Designing an antibody Fv against very short patch repair endonuclease

How does a binder hold a helix on which alanines and leucines lie among charged side chains? Covering nonpolar surface is generally favorable, but covering a charge strips away its water, a cost that polar partners must repay. This site on the bacterial very short patch repair endonuclease poses both tasks at once. None of these binders has been made or tested, and all structures and outcomes are computed predictions.

Target sequence: MTDSLTPEHRSRNMAAIKSTNTRPEMLVRRYLHGLGFRYQLHHADLPGKPDLFLKKYHTAIFIHGCFWHRHEHCKYAYTPKSNLEFWQTKFQKNIENDARKQALLLEAGINVVVIWECEIKNGSFKHWIVDVLQENSGVTHDRGS

Starting Fv: VH: QVQLQESGPGLVKPSETLSLTCTVSGFSIEDSQDHWVRQAPGKGLEWLGVIYGLETTKYNTPFTSRLTISVDTSKNQFSLKLSSVTAADTAVYYCARLDSGHTLHWGQGTLVTVSS VL: EIVLTQSPDFQSVTPKEKVTITCRASQSIIFLLHWYQQKPDQSPKLLIKHADTRESGIPSRFSGSGSGTDFTLTINSLEAEDAATYYCQQRATLPWTFGQGTKLEIK

This is the structural model for those sequences.
């Protein structure tokens, strides 16, 4: 019961997530826009092509799938038991790519925020995202801005 | 073409405040990443601190109580103030700007001597 | 803070020889290692950024390699104007830190 997912079941779950019309990215965008935040999508000059860039806050936001980007202590970041070597290689490459993108942004003086898909699904990101944006940048959010 | 030029007194008395200004020609200072680095005579390079845009500063640990970096947008300048100087603060001081291509553009440097 | 240790501290070299300078970081800096040349009474000049990317205008005899903690600057066929002090710099974390320098002189 604690691991209710077989390898085949985990694969179907990931496919279903990718095929939905309601993307986690859109949920974050709508929430922030509704609070008066403005952002750029896939800014051409930014390393890693973050999902959102808040120029006023000097902050890049990445929305990470928990399975692919290996969210620690998360039930959605399970390890498939078949083809283990294939999955371990793929996960390691993703972790390294994430570290490279974040390192380049930090070198450029851009704060990096990761919002995990599980935090979007359960809404928990709404409890911290504004505070983190203000704290990292030192910019106070004005709702009419 | 970004060009940076340090200016300020070349001689400062012990216990006083060292004050330097970097004048930048070219791009606006508001969206910049601007640094101060120094080099004591015959020694290596020591990073002092950075200002991101207008107000966000980070300082190297030994300098956190003595160093202030600030910006004057009307003159396209950023400045360094280092209080309570000693002979150990004698160095060539460089201002520098990191561009979007990850090139760090350096000023020519200015020697500041701390002596009675 | 991240300590960068260069080797050698000093080398006297004959023109046209190959020169190798190493830089070792006290912890991984991934690829955020940069190389500078400094001649007397001049500001540092960027040669290589991000471990292996030569800056515009730098002669092709300069190359960089490495990742993680071990990095190398190579000068293939040294020229007289290459007499200078060379520094590595990391930009992985603040404070930015520099190696202690490697001085190259021409025999």
């Amino acid at each position: 019961m604690t691991d209710s997912l077989t390898p085949e079941h985990r694969s179907r779950n990931m496919a279903a997530i990718k095929s939905t019309n309601t993307r986690p990215e859109m949920l974050v965008r709508r929430y922030l826009h509704g609070l008066g935040f403005r952002y750029q999508l896939h800014h051409a000059d930014l390393p890693g092509k973050p999902d959102l860039f808040l120029k006023k806050y000097h902050t890049a936001i990445f929305i990470h799938g928990c399975f692919w980007h290996r969210h620690e202590h998360c039930k959605y970041a399970y390890t498939p038991k078949s083809n283990l070597e294939f999955w371990q290689t793929k996960f390691q490459k993703n972790i390294e790519n994430d570290a490279r993108k974040q390192a380049l942004l930090l070198e450029a003086g851009i704060n990096v925020v990761v919002i995990w898909e599980c935090e979007i699904k359960n809404g928990s990101f709404k409890h911290w995202i504004v505070d983190v944006l203000q704290e990292n940048s030192g910019v106070t959010h004005d709702r009419g801005s | 073409q970004v060009q940076l030029q340090e200016s300020g007194p070349g001689l400062v008395k012990p216990s006083e405040t060292l004050s330097l200004t970097c004048t930048v020609s070219g791009f606006s200072i508001e969206d910049s990443q601007d640094h101060w680095v120094r080099q004591a005579p015959g020694k290596g390079l020591e990073w002092l601190g950075v200002i991101y845009g207008l107000e966000t500063t980070k300082y190297n640990t030994p300098f956190t109580s003595r160093l202030t970096i600030s910006v004057d947008t009307s003159k396209n300048q950023f400045s360094l103030k280092l209080s309570s100087v000693t002979a150990a603060d004698t160095a060539v001081y460089y201002c520098a700007r990191l561009d979007s291509g990850h090139t760090l553009h350096w000023g020519q440097g200015t020697l500041v001597t701390v002596s009675s | 803070e991240i300590v960068l240790t260069q080797s050698p501290d000093f080398q006297s070299v004959t023109p046209k020889e190959k020169v190798t300078i190493t830089c070792r970081a006290s912890q991984s800096i991934i690829f955020l290692l940069h190389w500078y040349q400094q001649k007397p009474d001049q500001s540092p000049k960027l040669l290589i950024k991000h471990a292996d990317t030569r800056e515009s205008g730098i002669p092709s005899r300069f190359s960089g390699s490495g990742s993680g903690t071990d990095f190398t600057l190579t000068i293939n066929s040294l020229e007289a104007e290459d007499a200078a002090t060379y520094y590595c710099q990391q930009r992985a974390t603040l404070p930015w830190t520099f190696g202690q320098g490697t001085k190259l002189e021409i025999k």

HC and LC mark the binder's heavy and light chains, each numbered sequentially rather than by an antibody scheme. Residues without a chain label belong to the target.

At the start, target E107 forms a salt bridge with LC R91 and hydrogen bonds with LC H34, LC H50 and HC H102. Along the same helix, LC F31 lies against R100 and L104, and LC L32 against A103 and E107. HC Q33 hydrogen-bonds to the backbone of A108, while HC Y52 covers G109 in the adjoining loop. Each variant is built from the best design so far, and its changes are kept only if it improves on that design.

1. Do HC Y52→W, LC F31→P and LC L32→Y weaken or strengthen the binder's grip? They are predicted to weaken it greatly. The old side chains cover G109 and the helix face from R100 to E107, and the variant has no reliable placement from which to read new contacts. Proline removes an aromatic ring and constrains CDR-L1, while the other changes add bulk, so any of them could spoil the fit.

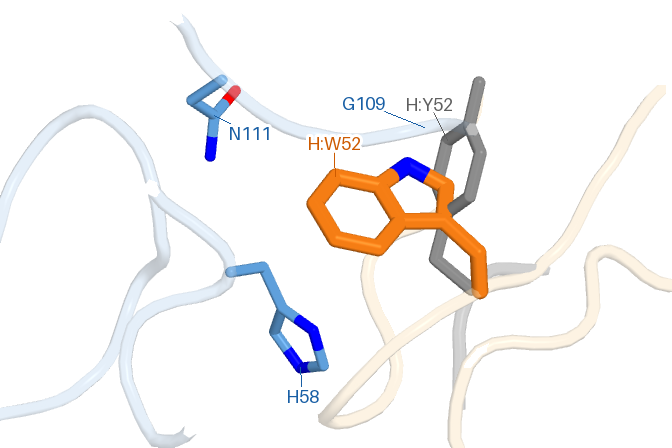
HC Y52→W is overlaid on the earlier pose near target H58, G109 and N111, with the old side chain gray, the new one orange and target residues blue. These views use one predicted model apiece and draw its polar contacts as dashes; the text goes by what most predictions agree on, which may be fewer bonds.

2. Weaker or stronger: the binder with HC H102→N, LC F31→W and LC L32→V? Much weaker, by prediction. HC H102 in CDR-H3 normally hydrogen-bonds to E107, and the CDR-L1 pair rests on the helix. No convincing complex emerges. Asparagine may be a poor substitute at the glutamate, or a larger ring beside a shorter branch may mismatch the helix surface.

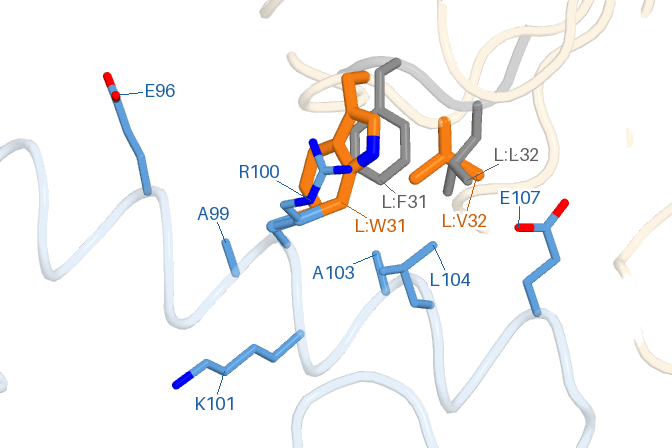
LC F31→W and LC L32→V are shown with target residues including R100, A103, L104 and E107.

3. Would HC Y52→A, LC F31→Y and LC W96→N hurt how the binder sticks? Yes, they are predicted to hurt badly. The changes remove the ring over G109, add a hydroxyl to the ring beside R100 and L104, and replace a CDR-L3 tryptophan that grazes E107. Lost aromatic packing is a plausible cause, but the variant's position is too uncertain to tell.

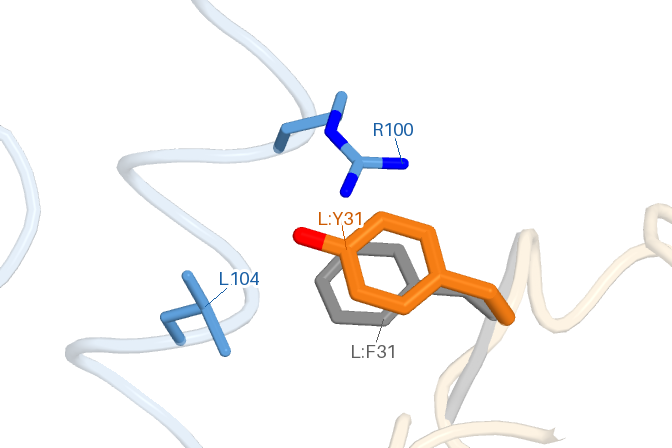
LC F31→Y is overlaid on the earlier pose beside target R100 and L104.

4. Does the variant with HC Q33→K, LC F31→M and LC H34→Y outperform the best design so far? No, it is expected to bind far less well. HC Q33 and LC H34 supply hydrogen bonds to the A108 backbone and to E107, and LC F31 supplies a flat packing surface. The replacements may miss that geometry, although there is no dependable model of their contacts.

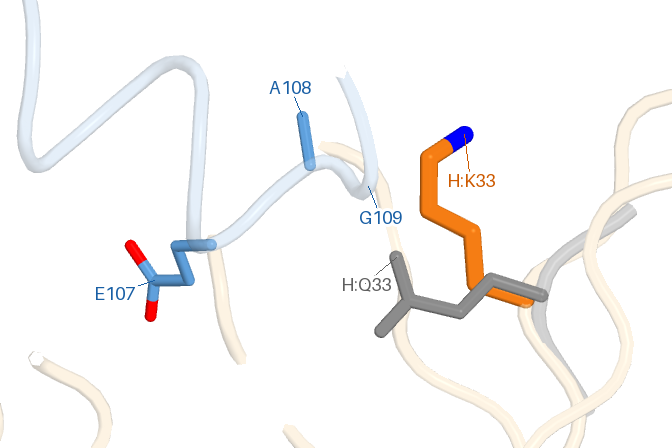
HC Q33→K is shown with target E107, A108 and G109.

5. Do HC D31→R, HC Y52→L and LC L32→F loosen or tighten the grip? They loosen the predicted grip sharply. A charge reverses at the fringe of the site near K55, the ring over G109 disappears, and a ring replaces the leucine against A103 and E107. With no settled binding position, repulsion from K55 and altered packing both remain possible explanations.

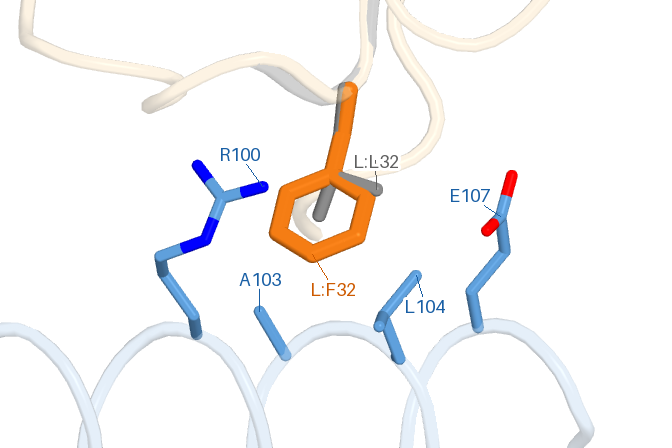
LC L32→F is overlaid on the earlier pose near target R100, A103, L104 and E107.

6. Is binding weaker or stronger with HC D31→T, HC L98→A and LC I30→F? It is computed to be far weaker. The original residues only brush K55, E107 and A103, respectively, yet the variant cannot be placed with confidence. Such light contacts do not explain so large a loss.

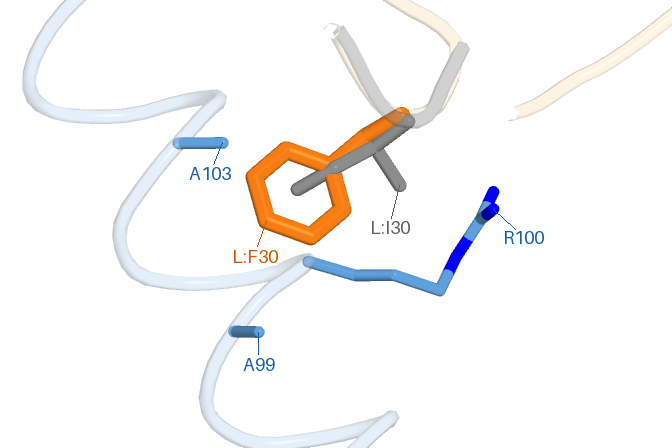
LC I30→F is overlaid on the earlier pose beside target A99, R100 and A103.

7. Would HC Q33→G, LC H34→F and LC W96→M harm binding? Yes, the predicted harm is large. Glycine has no side chain to reach the A108 backbone, and phenylalanine cannot reproduce the histidine's hydrogen bond to E107. Losing these polar partners may be why no clear binding arrangement appears, though replacing the tryptophan near E107 could also matter. The starting Fv remains the best design so far.

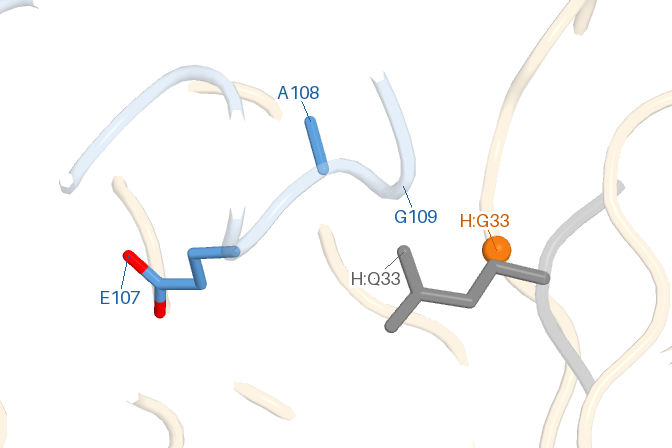
HC Q33→G is shown beside target E107, A108 and G109.

8. Does the variant with HC G53→F, HC T56→I and HC H102→L outperform the best design so far? Yes, it is predicted to bind better. In CDR-H2, where neither old residue has a steady contact, HC F53 now rests against target H58, and HC I56 grazes H58 and S137. HC L102 gives up the hydrogen bond to E107 and instead meets P47, L104 and A108 as the binder shifts. Added nonpolar contact probably outweighs the lost bond, perhaps because the light chain still offers E107 polar partners. No single change can take the credit, and all three carry forward.

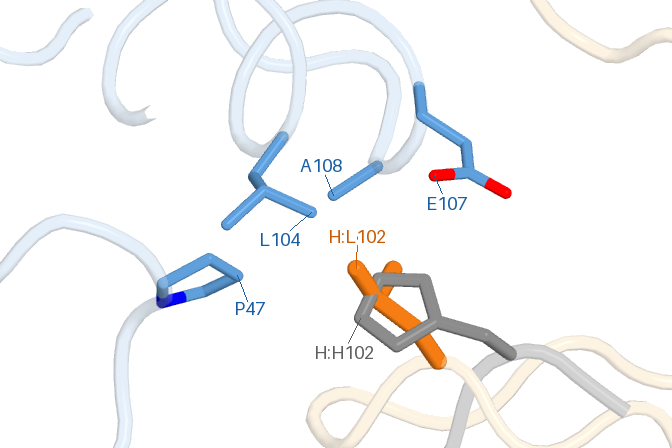
HC H102→L is shown with target P47, L104, E107 and A108.

9. Do HC L54→Q, HC S100→K and LC R91→Y weaken or strengthen the hold on the target? They weaken it severely in the prediction. HC L54 has no steady contact and HC S100 only skims D45 and P47, but LC R91 in CDR-L3 forms the salt bridge to E107. Removing that countercharge is the natural suspect, although the change is not isolated and the new contacts are unresolved.

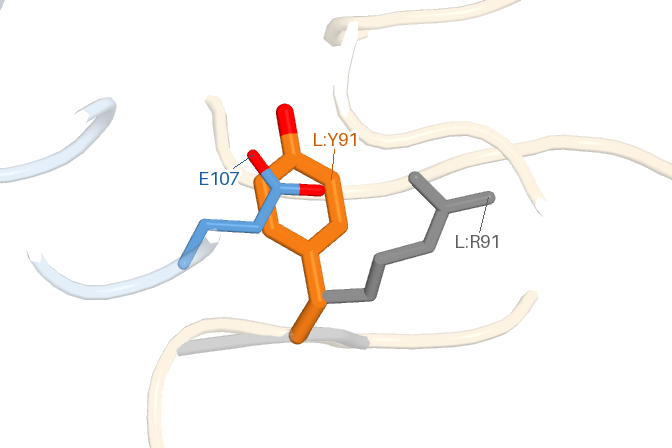
LC R91→Y is overlaid on the earlier pose next to target E107.

10. Weaker or stronger: the binder with HC S32→D, LC I30→V and LC A92→L? Stronger, by prediction. Where LC I30 only brushes A103, the smaller valine nestles against A99, R100 and A103. LC L92 reaches A103, which the alanine does not, while HC position 32 has no steady contact before or after. The binder shifts, bringing HC F53 onto G109 but taking HC L102 off L104 and LC F31 off A103. A better overall fit along the helix seems the likeliest explanation, and all three changes are kept.

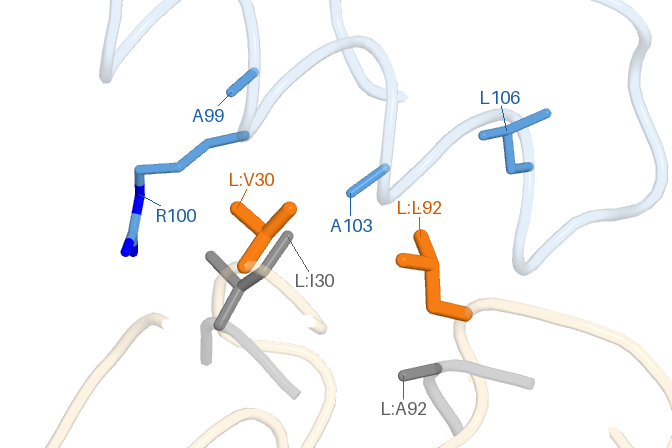
LC I30→V and LC A92→L are shown with target A99, R100, A103 and L106.

11. Would HC L98→W, LC H50→F and LC L92→K hurt how the binder sticks? Yes, a large loss is expected. LC H50 in CDR-L2 both lies against L104 and hydrogen-bonds to E107, and phenylalanine cannot make that bond. The other changes put bulk near E107 and a charge where leucine meets A103. Each could be costly, but no trustworthy complex is available to distinguish them.

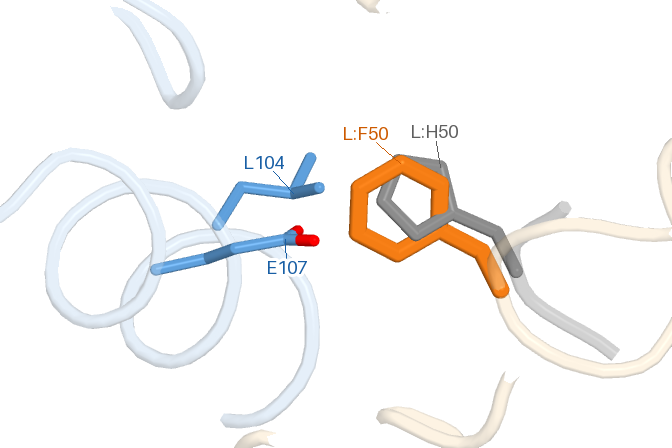
LC H50→F is overlaid on the earlier pose beside target L104 and E107.

12. Does the variant with HC F53→H, HC E55→G and LC F31→I outperform the best design so far? No, its predicted binding is weaker. HC F53 covers target H58 and G109, whereas histidine in the shifted complex only grazes H58. LC I31 keeps the contact with R100 but loses L104, and HC position 55 has no steady contact either way. The pattern suggests that the phenylalanine rings provide useful coverage.

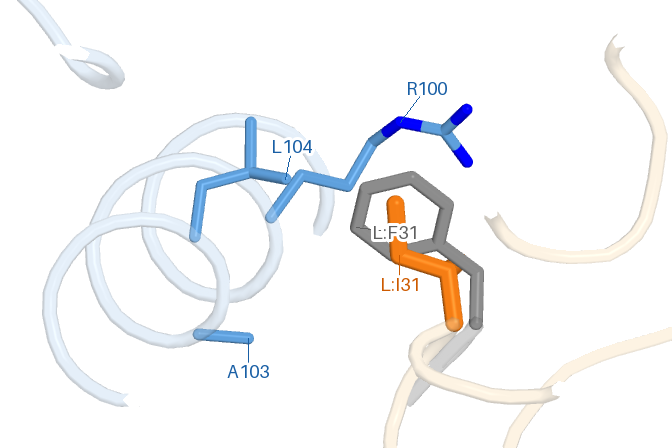
LC F31→I is shown with target R100, A103 and L104.

13. Do HC E55→L, LC L32→F and LC R91→K loosen or tighten the grip? They are predicted to loosen it greatly. HC E55 has no steady target partner, but both original light-chain residues press against E107. Lysine keeps the charge of arginine without its flat, hydrogen-bonding guanidinium group, and phenylalanine reshapes the neighboring surface. Either may disturb the fit, though the variant's placement is unreliable.

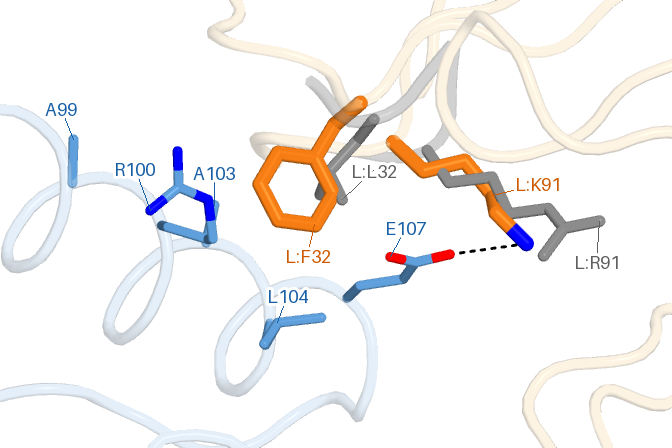
LC L32→F and LC R91→K are shown with target A99, R100, A103, L104 and E107.

14. Is binding weaker or stronger with HC Q33→W, HC T57→Y and HC K58→Y? Much weaker, as modelled. In CDR-H1, HC Q33 now hydrogen-bonds to the backbone of both E107 and A108, while tryptophan retains only the A108 bond. HC Y57 newly skims T140 and H141, and HC position 58 still lacks a steady contact. The binder shifts, separating HC F53 from G109 and LC V30 from R100. A new salt bridge between HC D31 and K55 apparently fails to repay these losses.

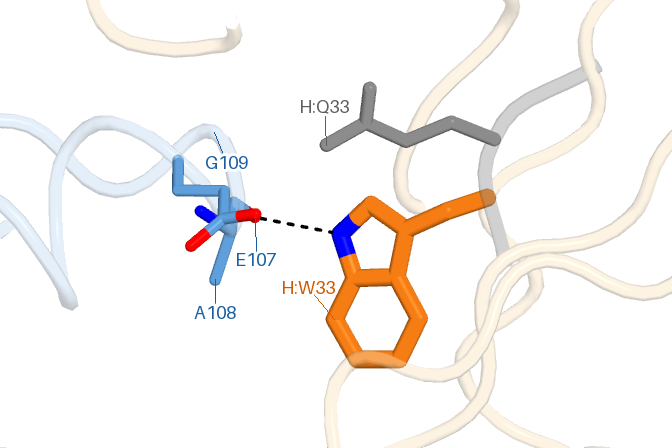
HC Q33→W is shown with target E107, A108 and G109.

15. Would HC F53→L, HC Y59→L and LC L32→F harm binding? Yes, the prediction is far worse. The ring against target H58 and G109 is removed, along with the leucine against A103 and E107, while HC Y59 has no steady contact to lose. As in the earlier variants containing LC L32→F, no credible arrangement emerges. That casts suspicion on this change, although it never appears alone.

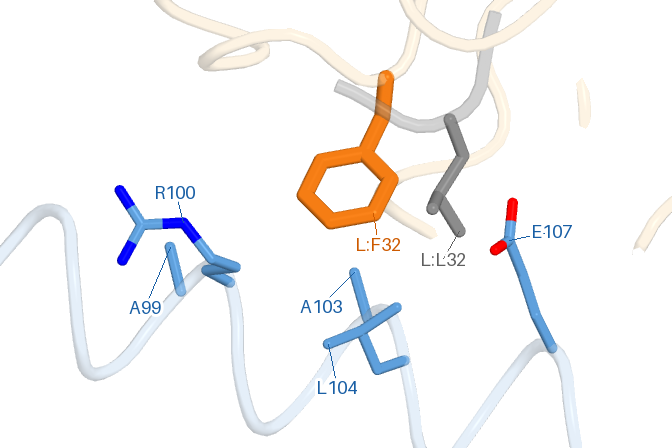
LC L32→F is shown near target A99, R100, A103, L104 and E107.

16. Does the variant with HC Y59→K, HC L102→K and LC L92→W outperform the best design so far? No, it is predicted to fall far short. HC L102 now lies against E107 and A108, whereas lysine touches only E107 and forms no salt bridge. LC W92 adds L106 to the existing A103 contact, but LC V30 loses A103 and LC H50 loses L104. HC position 59 remains without a steady partner. The bulky ring may disturb nearby packing, and lysine may pay for burial without gaining a bond.

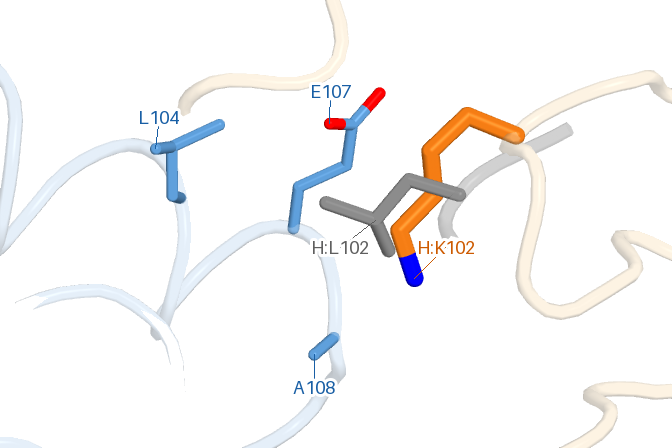
HC L102→K is shown with target L104, E107 and A108.

17. Do HC K58→G, HC L98→I and HC L102→I weaken or strengthen the grip? They are expected to weaken it. The binder shifts, and neither CDR-H3 isoleucine holds a steady contact. Gone are the light touch of HC L98 on E107 and the packing of HC L102 against E107 and A108. HC position 58 has no steady contact in either design. Isoleucine matches leucine in size but branches nearer the backbone, so shape probably matters here.

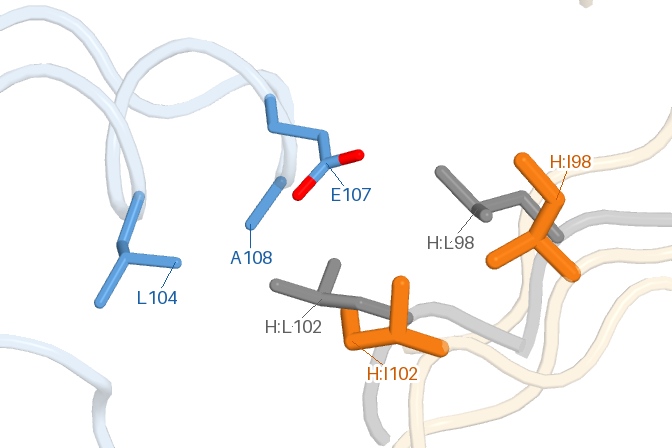
HC L102→I and HC L98→I are shown with target L104, E107 and A108.

The best design overall is variant 10, which carries HC S32→D, HC G53→F, HC T56→I, HC H102→L, LC I30→V and LC A92→L. It is predicted to bind far better than the starting Fv, with moderate confidence in the modelled interface.

Final Fv: VH: QVQLQESGPGLVKPSETLSLTCTVSGFSIEDDQDHWVRQAPGKGLEWLGVIYFLEITKYNTPFTSRLTISVDTSKNQFSLKLSSVTAADTAVYYCARLDSGLTLHWGQGTLVTVSS VL: EIVLTQSPDFQSVTPKEKVTITCRASQSIVFLLHWYQQKPDQSPKLLIKHADTRESGIPSRFSGSGSGTDFTLTINSLEAEDAATYYCQQRLTLPWTFGQGTKLEIK

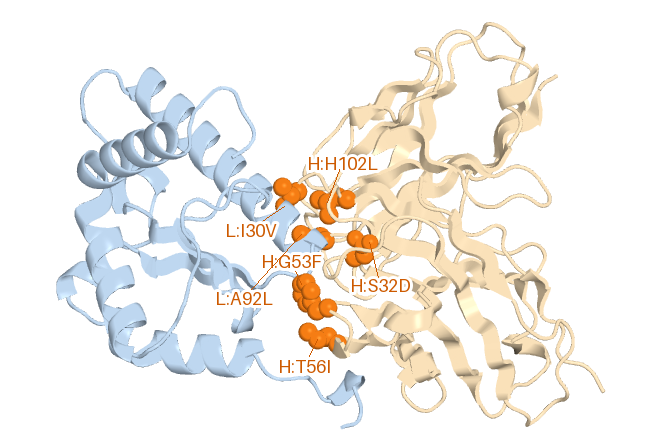
The whole final complex is shown with the target pale blue, the binder pale orange and the side chains that differ from the start as orange spheres.

The predictions favor a binder that gives E107 polar partners and surrounds them with closely fitted nonpolar side chains. LC R91 supplies the countercharge, LC H34 and LC H50 supply hydrogen bonds, and HC Q33 holds the backbone of E107 and A108. Along the helix, the favored residues are aliphatic LC V30, LC L32 and LC L92 around A103, the ring of LC F31 over R100 and L104, and HC L102 against E107 and A108. Beside the helix, aromatic HC Y52 and HC F53 cover G109, while HC F53 and HC I56 meet target H58.

The predictions disfavor variants that replace the light chain's polar partners for E107 or the glutamine at HC 33, put aromatic rings at LC 30, 32 or 92, or put lysine at HC 102 or LC 92. Even close substitutes, such as isoleucine at HC 102 or tyrosine at LC 31, appear in variants with weaker predicted binding. Because every variant combines several changes, these preferences for individual positions remain inferences.